Learning a binding surface one substitution at a time: a nanobody against an AMP-binding enzyme

Our target is an AMP-binding enzyme from Streptomyces aidingensis, possibly just one domain of it, and the binder is a nanobody. Residues are numbered straight along each chain as shown, not by an antibody scheme.

The target sequence: MTGRAGLGLSVRPGTLGAVDSYEGAATLVADSIPTEVTAVLRVEPGGPFPCWLGHLLGPDADLYDAYGATELRLELPSGRAGRVVPRQHHEGAGRLDVQGSGPAPF

The starting nanobody: QVQLVESGGGLVQAGGSLRLSCAASGSISSILETGWYRQAPGKQRELVAAITSRGITNYADSVKGRFTLSRDNAKNTVYLQMNSLKPEDTAVYYCNVEAIRDYWGQGTQVTVSS

Predicted structure:
């Protein structure tokens, strides 16, 4: 429940069920192997279509393995999930940049 | 449009200190994260230090204990205090604000000699 209560940020009055950002706990599932991470995500307007992106904070070794995975999925405490593509692992910082594929789960 | 302006870079001897500043020329709404990246010649731009809107800090291991990020919301300015500088810290340092889009500064050169 912490994610929802702490992540009411960026929800505009009158917008049902939509938020433009998420900062909180998540589970990164890399080829079926789960890792607990902190996700910092946003929806970005512009370009040919709306997209979502951001970064994940977690153990460096697990993020290194996820960077090389065939499939990455990000599961949120709400029960929603979204696919992500890794963009850059910041080795030594426990940080993996990701680009969302498909609808944002937040 | 809003511009980020870095200052405080320069040449310093190993063991010395520098303080980088980054100021925005206007308001940026819905900031998620503010921080510093660096890029040395022939290398990818890498994270140095960042702080989220909720105050979660993230430092590269190579700078932990030596660099400190701070933010002055009243002045709309973020700082990077760099102590115990090493030659391997030599790079162009970029300010970044992650909001509805990414904002980047022009970069400021930091060169650590000997």
């Amino acid at each position: 429940m912490t994610g929802r209560a702490g992540l009411g940020l960026s929800v505009r009055p009158g917008t049902l069920g939509a938020v433009d950002s998420y900062e909180g706990a998540a589970t990164l599932v890399a080829d079926s192997i789960p890792t607990e991470v902190t996700a910092v995500l946003r929806v970005e307007p512009g370009g040919p279509f709306p997209c979502w992106l951001g970064h994940l904070l977690g153990p460096d070794a697990d993020l290194y393995d996820a960077y090389g995975a065939t499939e990455l999925r990000l599961e949120l405490p709400s029960g929603r999930a979204g696919r992500v593509v890794p963009r850059q692992h910041h080795e030594g910082a426990g940080r993996l940049d990701v680009q969302g594929s498909g609808p944002a789960p937040f | 449009q809003v511009q980020l302006v870095e200052s405080g870079g320069g040449l310093v001897q190993a063991g010395g200190s520098l303080r980088l500043s980054c100021a925005a020329s206007g308001s940026i709404s819905s900031i998620l994260e503010t921080g510093w990246y660096r890029q040395a010649p022939g290398k990818q731009r890498e994270l140095v230090a960042a702080i989220t809107s909720r105050g979660i800090t993230n430092y590269a291991d190579s700078v932990k204990g030596r660099f400190t990020l701070s933010r002055d919301n009243a002045k709309n300015t973020v700082y990077l205090q760099m102590n115990s500088l090493k030659p391997e810290d030599t790079a162009v340092y970029y300010c970044n604000v992650e909001a509805i889009r990414d904002y980047w500064g022009q970069g400021t050169q930091v060169t650590v000699s000997s």

Every structure I describe, and every gain, loss or draw, is a computed estimate rather than a measurement, so whether any of these designs really binds is unknown.

We begin with the double mutant Ala50Phe/Arg101Asn. Ala50, in the second CDR, lightly touches the target's Arg95, and Arg101, in the third, brushes the target's Arg42 and Glu44. Grafting this pair onto the parent sequence greatly loosens its predicted grip on the target. The model no longer settles on a clear placement for either new side chain. Phe is far bulkier than Ala, which may be the trouble, but Arg101 also loses its charge, and the pair can't be separated here. The parent sequence stays.

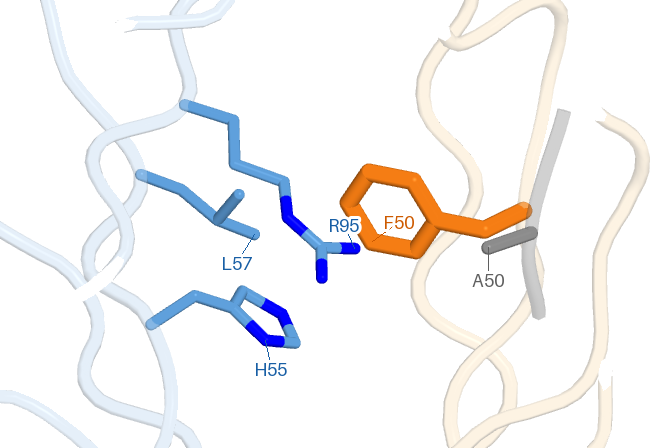
Close-up of Ala50Phe, with the old side chain in gray, the new one in orange and the target's His55, Leu57 and Arg95 in blue. Dashes in these pictures mark polar contacts in a single prediction; the text follows the consensus of the predictions, so the two can differ.

Next, Thr52Arg/Ile56Tyr, both in the second CDR. Thr52 hydrogen-bonds to the target's Glu23 and sits against it; Ile56 makes light contact with the target's Glu23, Thr38 and Leu57. My guess, from the model, is that this mutant binds much more weakly than the parent sequence, which we keep. Neither new residue finds a dependable position. An Arg near Glu23 sounds attractive on charge alone, so I suspect size: both replacements are larger than what they replace.

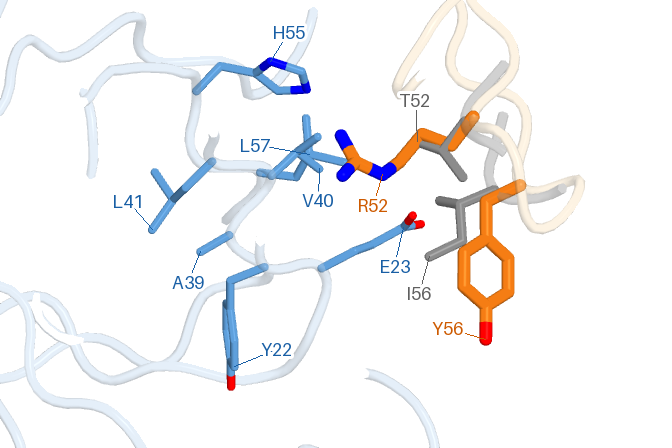
Close-up of Thr52Arg/Ile56Tyr, laid onto the earlier design's pose, near the target's Glu23, Val40, His55 and Leu57.

Now Thr52His/Ile100Asp. Thr52 has the same Glu23 contacts as before, while Ile100, in the third CDR, rests on the target's Pro45. For this mutant, predicted binding deteriorates sharply versus the parent sequence, which remains in place. Again the modelled contacts are too uncertain to read. His is bulkier than Thr, and Asp swaps a greasy side chain for a charged one beside a proline; either could be responsible.

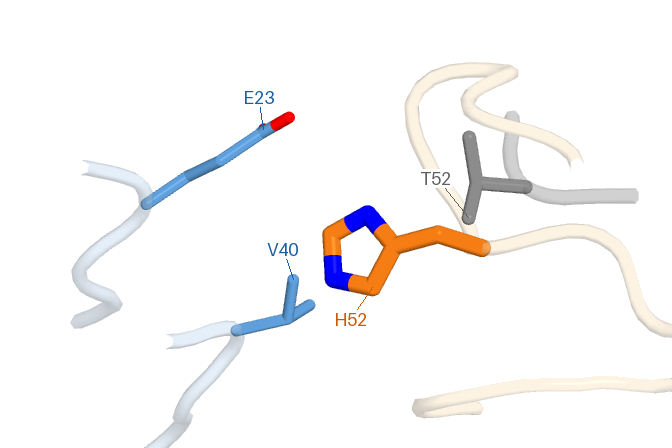
Close-up of Thr52His beside the target's Glu23 and Val40.

The next mutant is a single substitution, Leu32Ile, in the first CDR. Leu32 packs against the target's Ser21 and Arg42. If tested, this one should come out far ahead of the parent sequence, according to the prediction, so Ile32 is carried forward. Ile32 keeps Arg42 but gives up Ser21, and the whole binder shifts. Thr52 now also packs on the target's Val40, and Ile56 on Glu23, though the binder's Asp61 ends up near the target's Asp60, a like charge. Leu and Ile are equally greasy, so the likely benefit is the new shape and the resettling it allows. The contacts alone don't account for so large a gain.

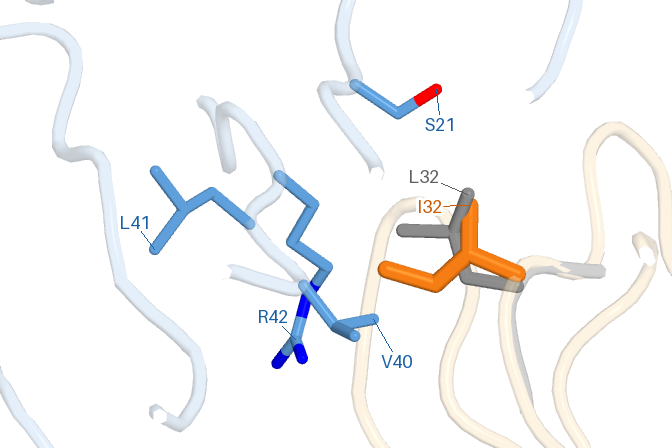
Close-up of Leu32Ile with the target's Ser21, Val40, Leu41 and Arg42.

On that new parent, we try Ala50Thr. Ala50 still only grazes the target's Arg95. Grafting Thr here loosens the predicted grip on the target, and Ala50 stays. Thr50 touches Arg95 no more firmly than Ala did, yet the binder moves. Ser53 gains a hydrogen bond to Glu23 and Leu47 packs on Ala93, but Tyr37 loses its packing on His90, and the backbones of Arg45 and Leu47 lose their hydrogen bonds to the target's Gln88 and His90. A little extra bulk at 50 may be enough to disturb the fit.

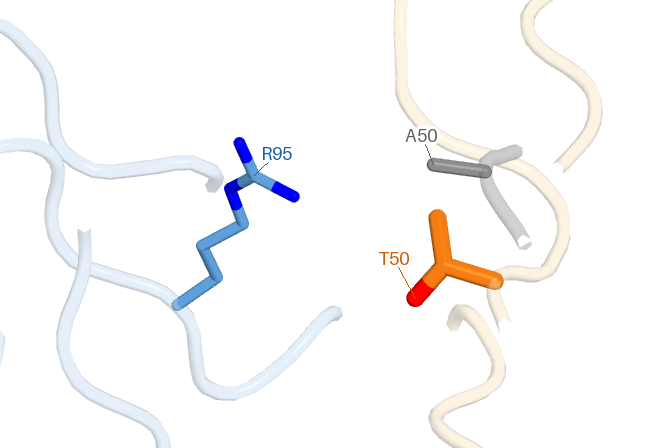
Close-up of Ala50Thr beside the target's Arg95.

Then comes Ser53Arg/Arg54Gly, neighbors in the second CDR. Ser53 barely meets the target's Glu23, while Arg54 packs on that same residue. My guess, again a predicted one, is that the double substitution strengthens binding, and both changes join the parent sequence. Arg53 lightly touches Ser21 and Glu23, and Gly54 hydrogen-bonds to Glu23 through its backbone. Perhaps removing the long Arg54 side chain lets the backbone come close, while Arg53 keeps a positive charge near an acid. The two changes arrive together, so neither gets the credit.

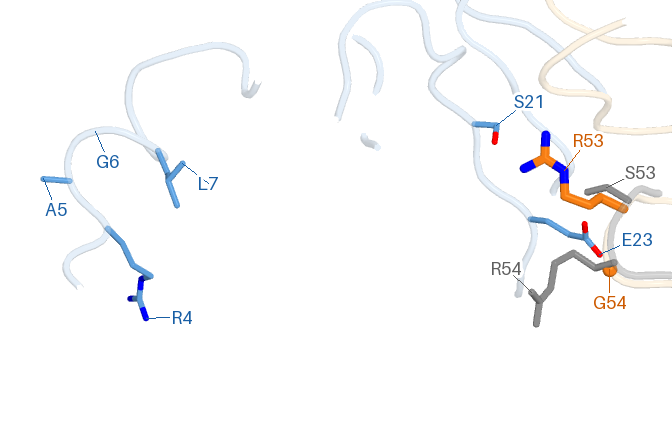
Close-up of Ser53Arg/Arg54Gly, with the target's Ser21 and Glu23 among the residues drawn.

With the parent changed, Ala50Thr gets a second hearing. The old Ala50 has the same faint contact with Arg95. For this mutant, predicted binding deteriorates versus the parent sequence, so Ala50 remains. Thr50 adds nothing firm of its own. Leu47 gains packing on Ala93, but Tyr37 and Asn58 lose hydrogen bonds to Arg95, and Asp102 loses its salt bridge with the target's Arg42. The same inference holds: the added bulk seems to cost more than it brings.

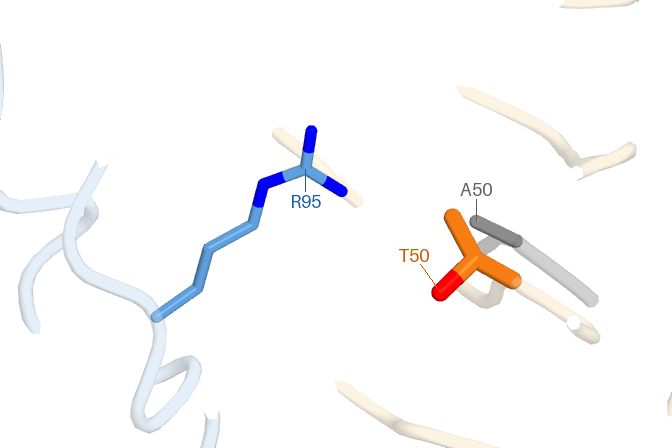
Close-up of Ala50Thr in the updated design, beside the target's Arg95.

What if Thr52 shrinks at the same time? That is Ala50Thr/Thr52Ser. Thr52 currently hydrogen-bonds to Glu23 and packs on both Glu23 and Val40. If tested, the double mutant should come out behind the parent sequence, by the model's reckoning, and it is set aside. Ser52 keeps the hydrogen bond and the Val40 packing but not the packing on Glu23. Tyr37 and Asn58 again lose Arg95. Ser lacks Thr's methyl group, which may explain the thinner contact, although Thr50 alone has already been unfavorable.

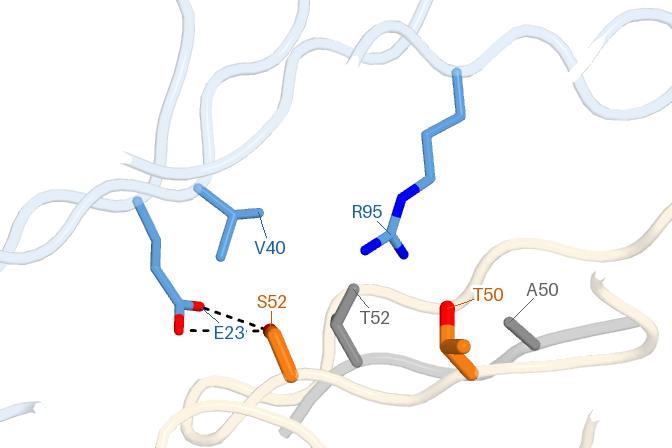
Close-up of Ala50Thr/Thr52Ser with the target's Glu23, Val40 and Arg95.

Now Glu33Tyr/Arg53Ser. Glu33, in the first CDR, hydrogen-bonds to the target's His55 and forms a salt bridge with Arg95; Arg53 lightly touches Ser21 and Glu23. Grafting this pair onto the parent sequence greatly loosens its predicted grip, and neither change is kept. Tyr33 packs on His55, Leu57 and Arg95, and Ser53 hydrogen-bonds to Glu23. Glu98 even picks up a salt bridge with Arg95. My inference is that Tyr's packing does not replace the charge Glu33 offers, but Arg53 changes too.

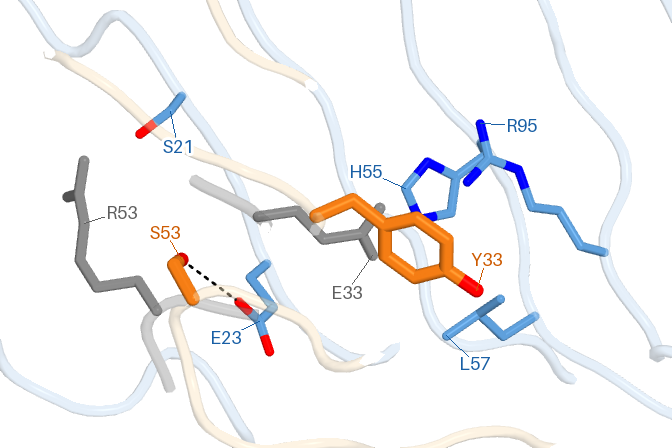
Close-up of Glu33Tyr/Arg53Ser with the target's Ser21, Glu23, His55, Leu57 and Arg95.

We return to position 52 with Thr52Arg/Arg101Lys. Thr52 bonds to and packs on Glu23, and packs on Val40; Arg101 makes slight contact with Arg42 and Glu44. My guess, following the prediction, is that this mutant binds far more weakly, so the parent sequence stands. No new contact is placed clearly enough to trust. Lys101 preserves the positive charge, so bulk at 52 looks the likelier problem, though the pair leaves that open.

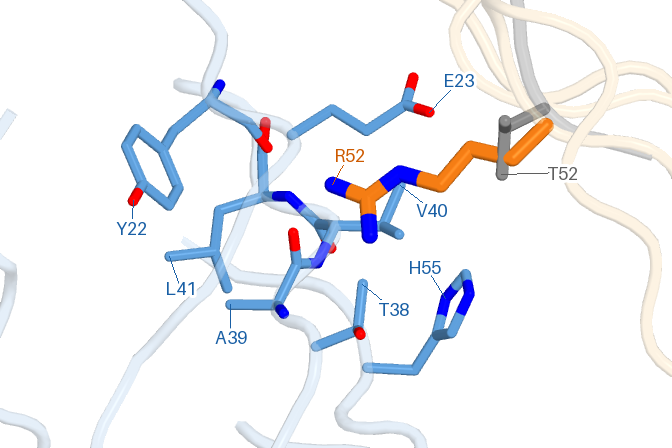
Close-up of Thr52Arg, laid onto the earlier design's pose, near the target's Glu23, Val40 and His55.

The next mutant is Asn58Tyr/Ile100Asn. Asn58, in the second CDR, packs on the target's Leu57 and hydrogen-bonds to Arg95 and to the backbone of Ala93. Ile100 packs on Pro45. Here predicted binding improves over the parent sequence, and both substitutions go forward. Tyr58 hydrogen-bonds to His55 and Arg95 and packs on Leu57 and Arg95; Asn100 just touches Arg42. Glu98 gains a salt bridge with Arg95, while Tyr37 loses its bond there. Tyr offers both a broad ring and a polar hydroxyl, which plausibly suits this mixed patch, but Asn100 may contribute.

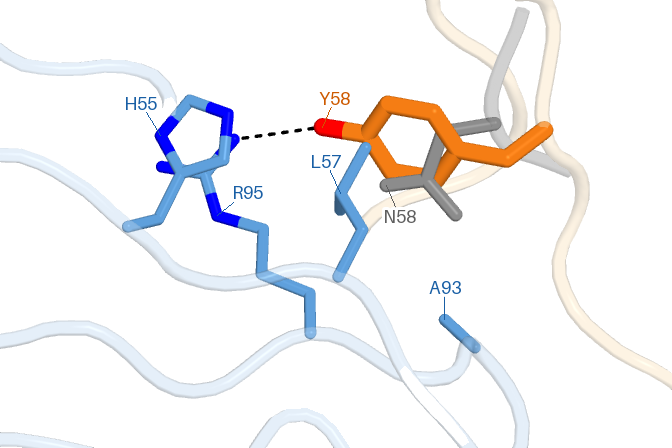
Close-up of Asn58Tyr with the target's His55, Leu57, Ala93 and Arg95.

From there, Arg53Lys/Glu98Ser. Arg53 has only its light contacts with Ser21 and Glu23; Glu98, in the third CDR, now holds the salt bridge with Arg95. If tested, this mutant should come out far behind the parent sequence, the model suggests, so both residues stay. Neither Lys53 nor Ser98 keeps a lasting contact. The binder shifts, Glu33 loses its own salt bridge with Arg95, and Ala99 loses its backbone bond to Arg42. Ser cannot supply Glu's negative charge, which is my best explanation.

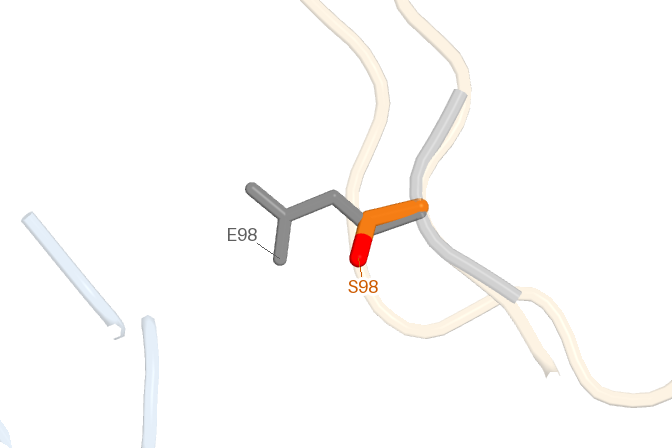
Close-up of Glu98Ser, with the old binder laid onto the new pose and no target residue near enough to be drawn.

Tyr58Phe/Ala99Leu follows. Tyr58 holds His55 and Arg95 by hydrogen bonds and packs on Leu57 and Arg95; Ala99 hydrogen-bonds to Arg42 through its backbone. Grafting the pair on greatly loosens the predicted grip, and the parent sequence is unchanged. The new arrangement is too unsettled to interpret. Phe keeps the ring but lacks the hydroxyl, while Leu adds bulk at 99; either might hurt.

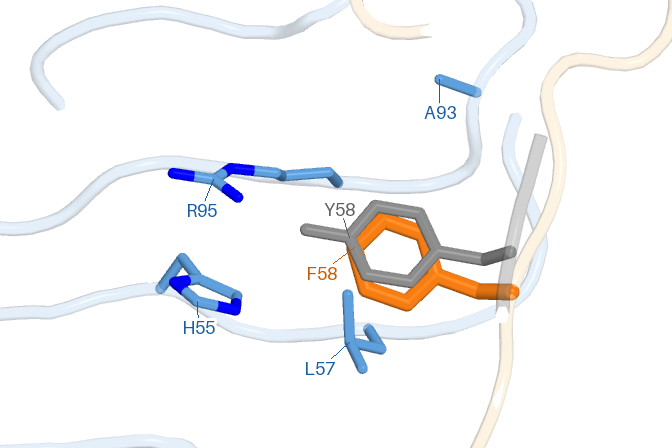
Close-up of Tyr58Phe with the target's His55, Leu57, Ala93 and Arg95.

Thr52Lys comes alone, so position 52 can speak for itself. Thr52 hydrogen-bonds to Glu23 and packs on it. My guess, as computed, is that Lys weakens binding severely, and Thr52 stays. The model gives Lys52 no well-defined contacts. Opposite charge to Glu23 evidently isn't enough in the prediction; a long side chain probably doesn't fit where a short one does.

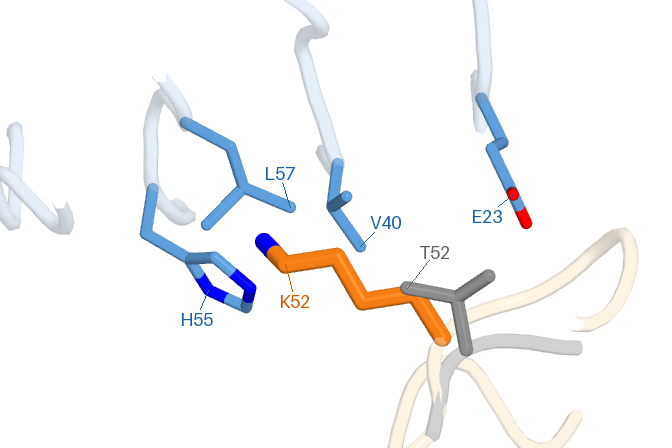
Close-up of Thr52Lys, laid onto the earlier design's pose, near the target's Glu23, Val40, His55 and Leu57.

Next is Tyr58His/Tyr59Thr. Tyr58 has the contacts just described, and Tyr59 only skims the target's Gly92 and Ala93. For this mutant, predicted binding deteriorates versus the parent sequence, which we keep. His58 still packs on Leu57 and Arg95 and bonds to Arg95, but it loses His55. Thr59 skims the same two residues. Tyr37, Thr52 and Asp102 all gain contacts, so the contacts only partly explain the loss; His's smaller ring may simply reach less.

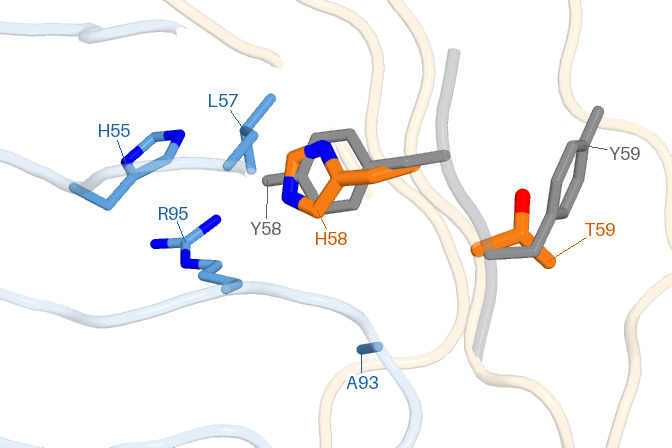
Close-up of Tyr58His/Tyr59Thr with the target's His55, Leu57, Ala93 and Arg95.

Ile56Ser is another single substitution. Ile56 lightly touches Glu23, Thr38 and Leu57. If tested, the mutant should come out far behind the parent sequence, on the model's evidence, and Ile56 remains. The position of Ser56 can't be read with confidence. Ser is small and polar, so it probably gives up greasy contact near Leu57.

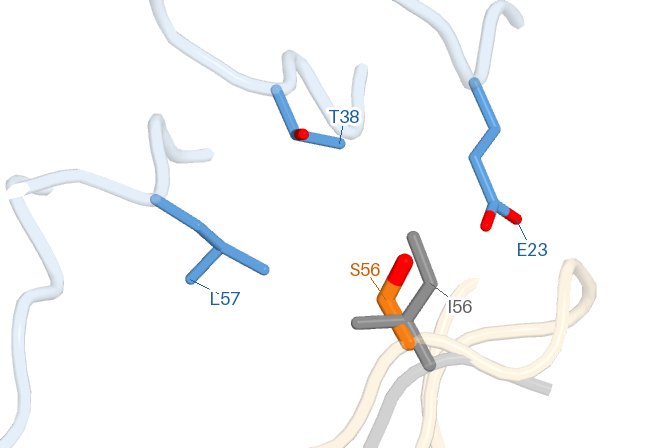
Close-up of Ile56Ser, laid onto the earlier design's pose, near the target's Glu23, Thr38 and Leu57.

Then Glu33Tyr/Tyr58Asn. Glu33 pairs with His55 and Arg95, and Tyr58 works on those same residues plus Leu57. Grafting both changes on greatly loosens the predicted grip, so neither is adopted. No reliable contacts emerge. The mutant gives up an acid facing Arg95 and an aromatic ring at once, and I can't divide the blame.

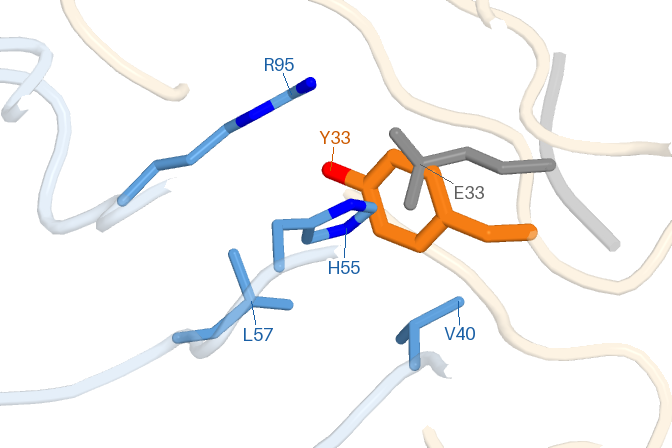
Close-up of Glu33Tyr with the target's Val40, His55, Leu57 and Arg95.

Tyr58Val tests position 58 by itself. Tyr58 brings its hydrogen bonds to His55 and Arg95 and its packing on Leu57 and Arg95. My guess, from the prediction, is that Val weakens binding severely, and Tyr58 stays. Val58 has no trustworthy placement. It is greasy but small, with neither ring nor hydroxyl, and that is probably the cost.

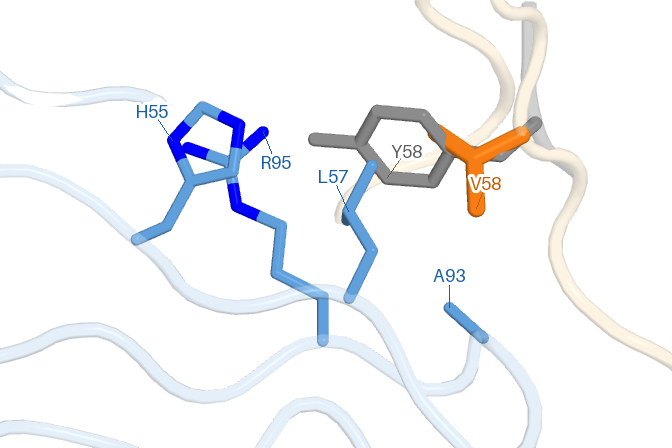
Close-up of Tyr58Val with the target's His55, Leu57, Ala93 and Arg95.

And Tyr59Phe, next door. Tyr59 barely reaches Gly92 and Ala93. Here predicted binding holds about steady versus the parent sequence, and Tyr59 is retained. Phe59 makes the same faint contacts, so the lost hydroxyl seems to matter little.

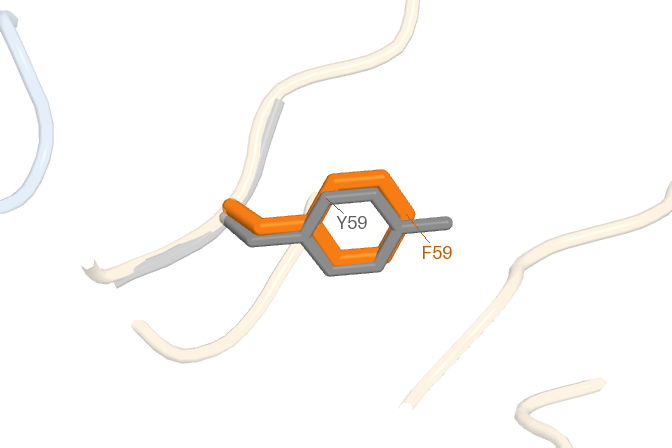
Close-up of Tyr59Phe, with no target residue near enough to be drawn.

That was the last mutant. The best design overall carries Leu32Ile, Ser53Arg, Arg54Gly, Asn58Tyr and Ile100Asn, and is predicted to bind far better than the starting nanobody.

The final sequence: QVQLVESGGGLVQAGGSLRLSCAASGSISSIIETGWYRQAPGKQRELVAAITRGGITYYADSVKGRFTLSRDNAKNTVYLQMNSLKPEDTAVYYCNVEANRDYWGQGTQVTVSS

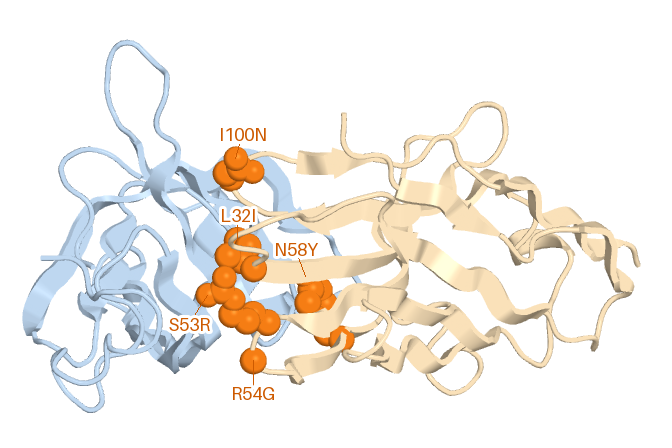
The whole final complex, with the target in pale blue, the binder in pale orange and the side chains that differ from the start as orange spheres.

So what does this target want? Above all, the predictions favor answering its Arg95 with acids and an aromatic. Keep Glu at 33 and 98; replacing either goes badly, though always alongside another change. Keep Tyr at 58, where Val alone fails and Phe, His and Asn fail in company. Near Glu23, keep a small Thr at 52: Lys alone is strongly disfavored, and Arg and His fare no better in pairs. Beside it, Arg53 with Gly54 is favored as a pair. Keep Ile at 32 against Arg42, and a greasy, mid-sized Ile at 56. Leave Ala50 small, since even Thr costs binding. At 100, Asn is acceptable alongside Tyr58, but its own share is unknown. Position 59 tolerates Phe. The thing to avoid is reaching for a charge match, as at 52, without asking whether the side chain fits.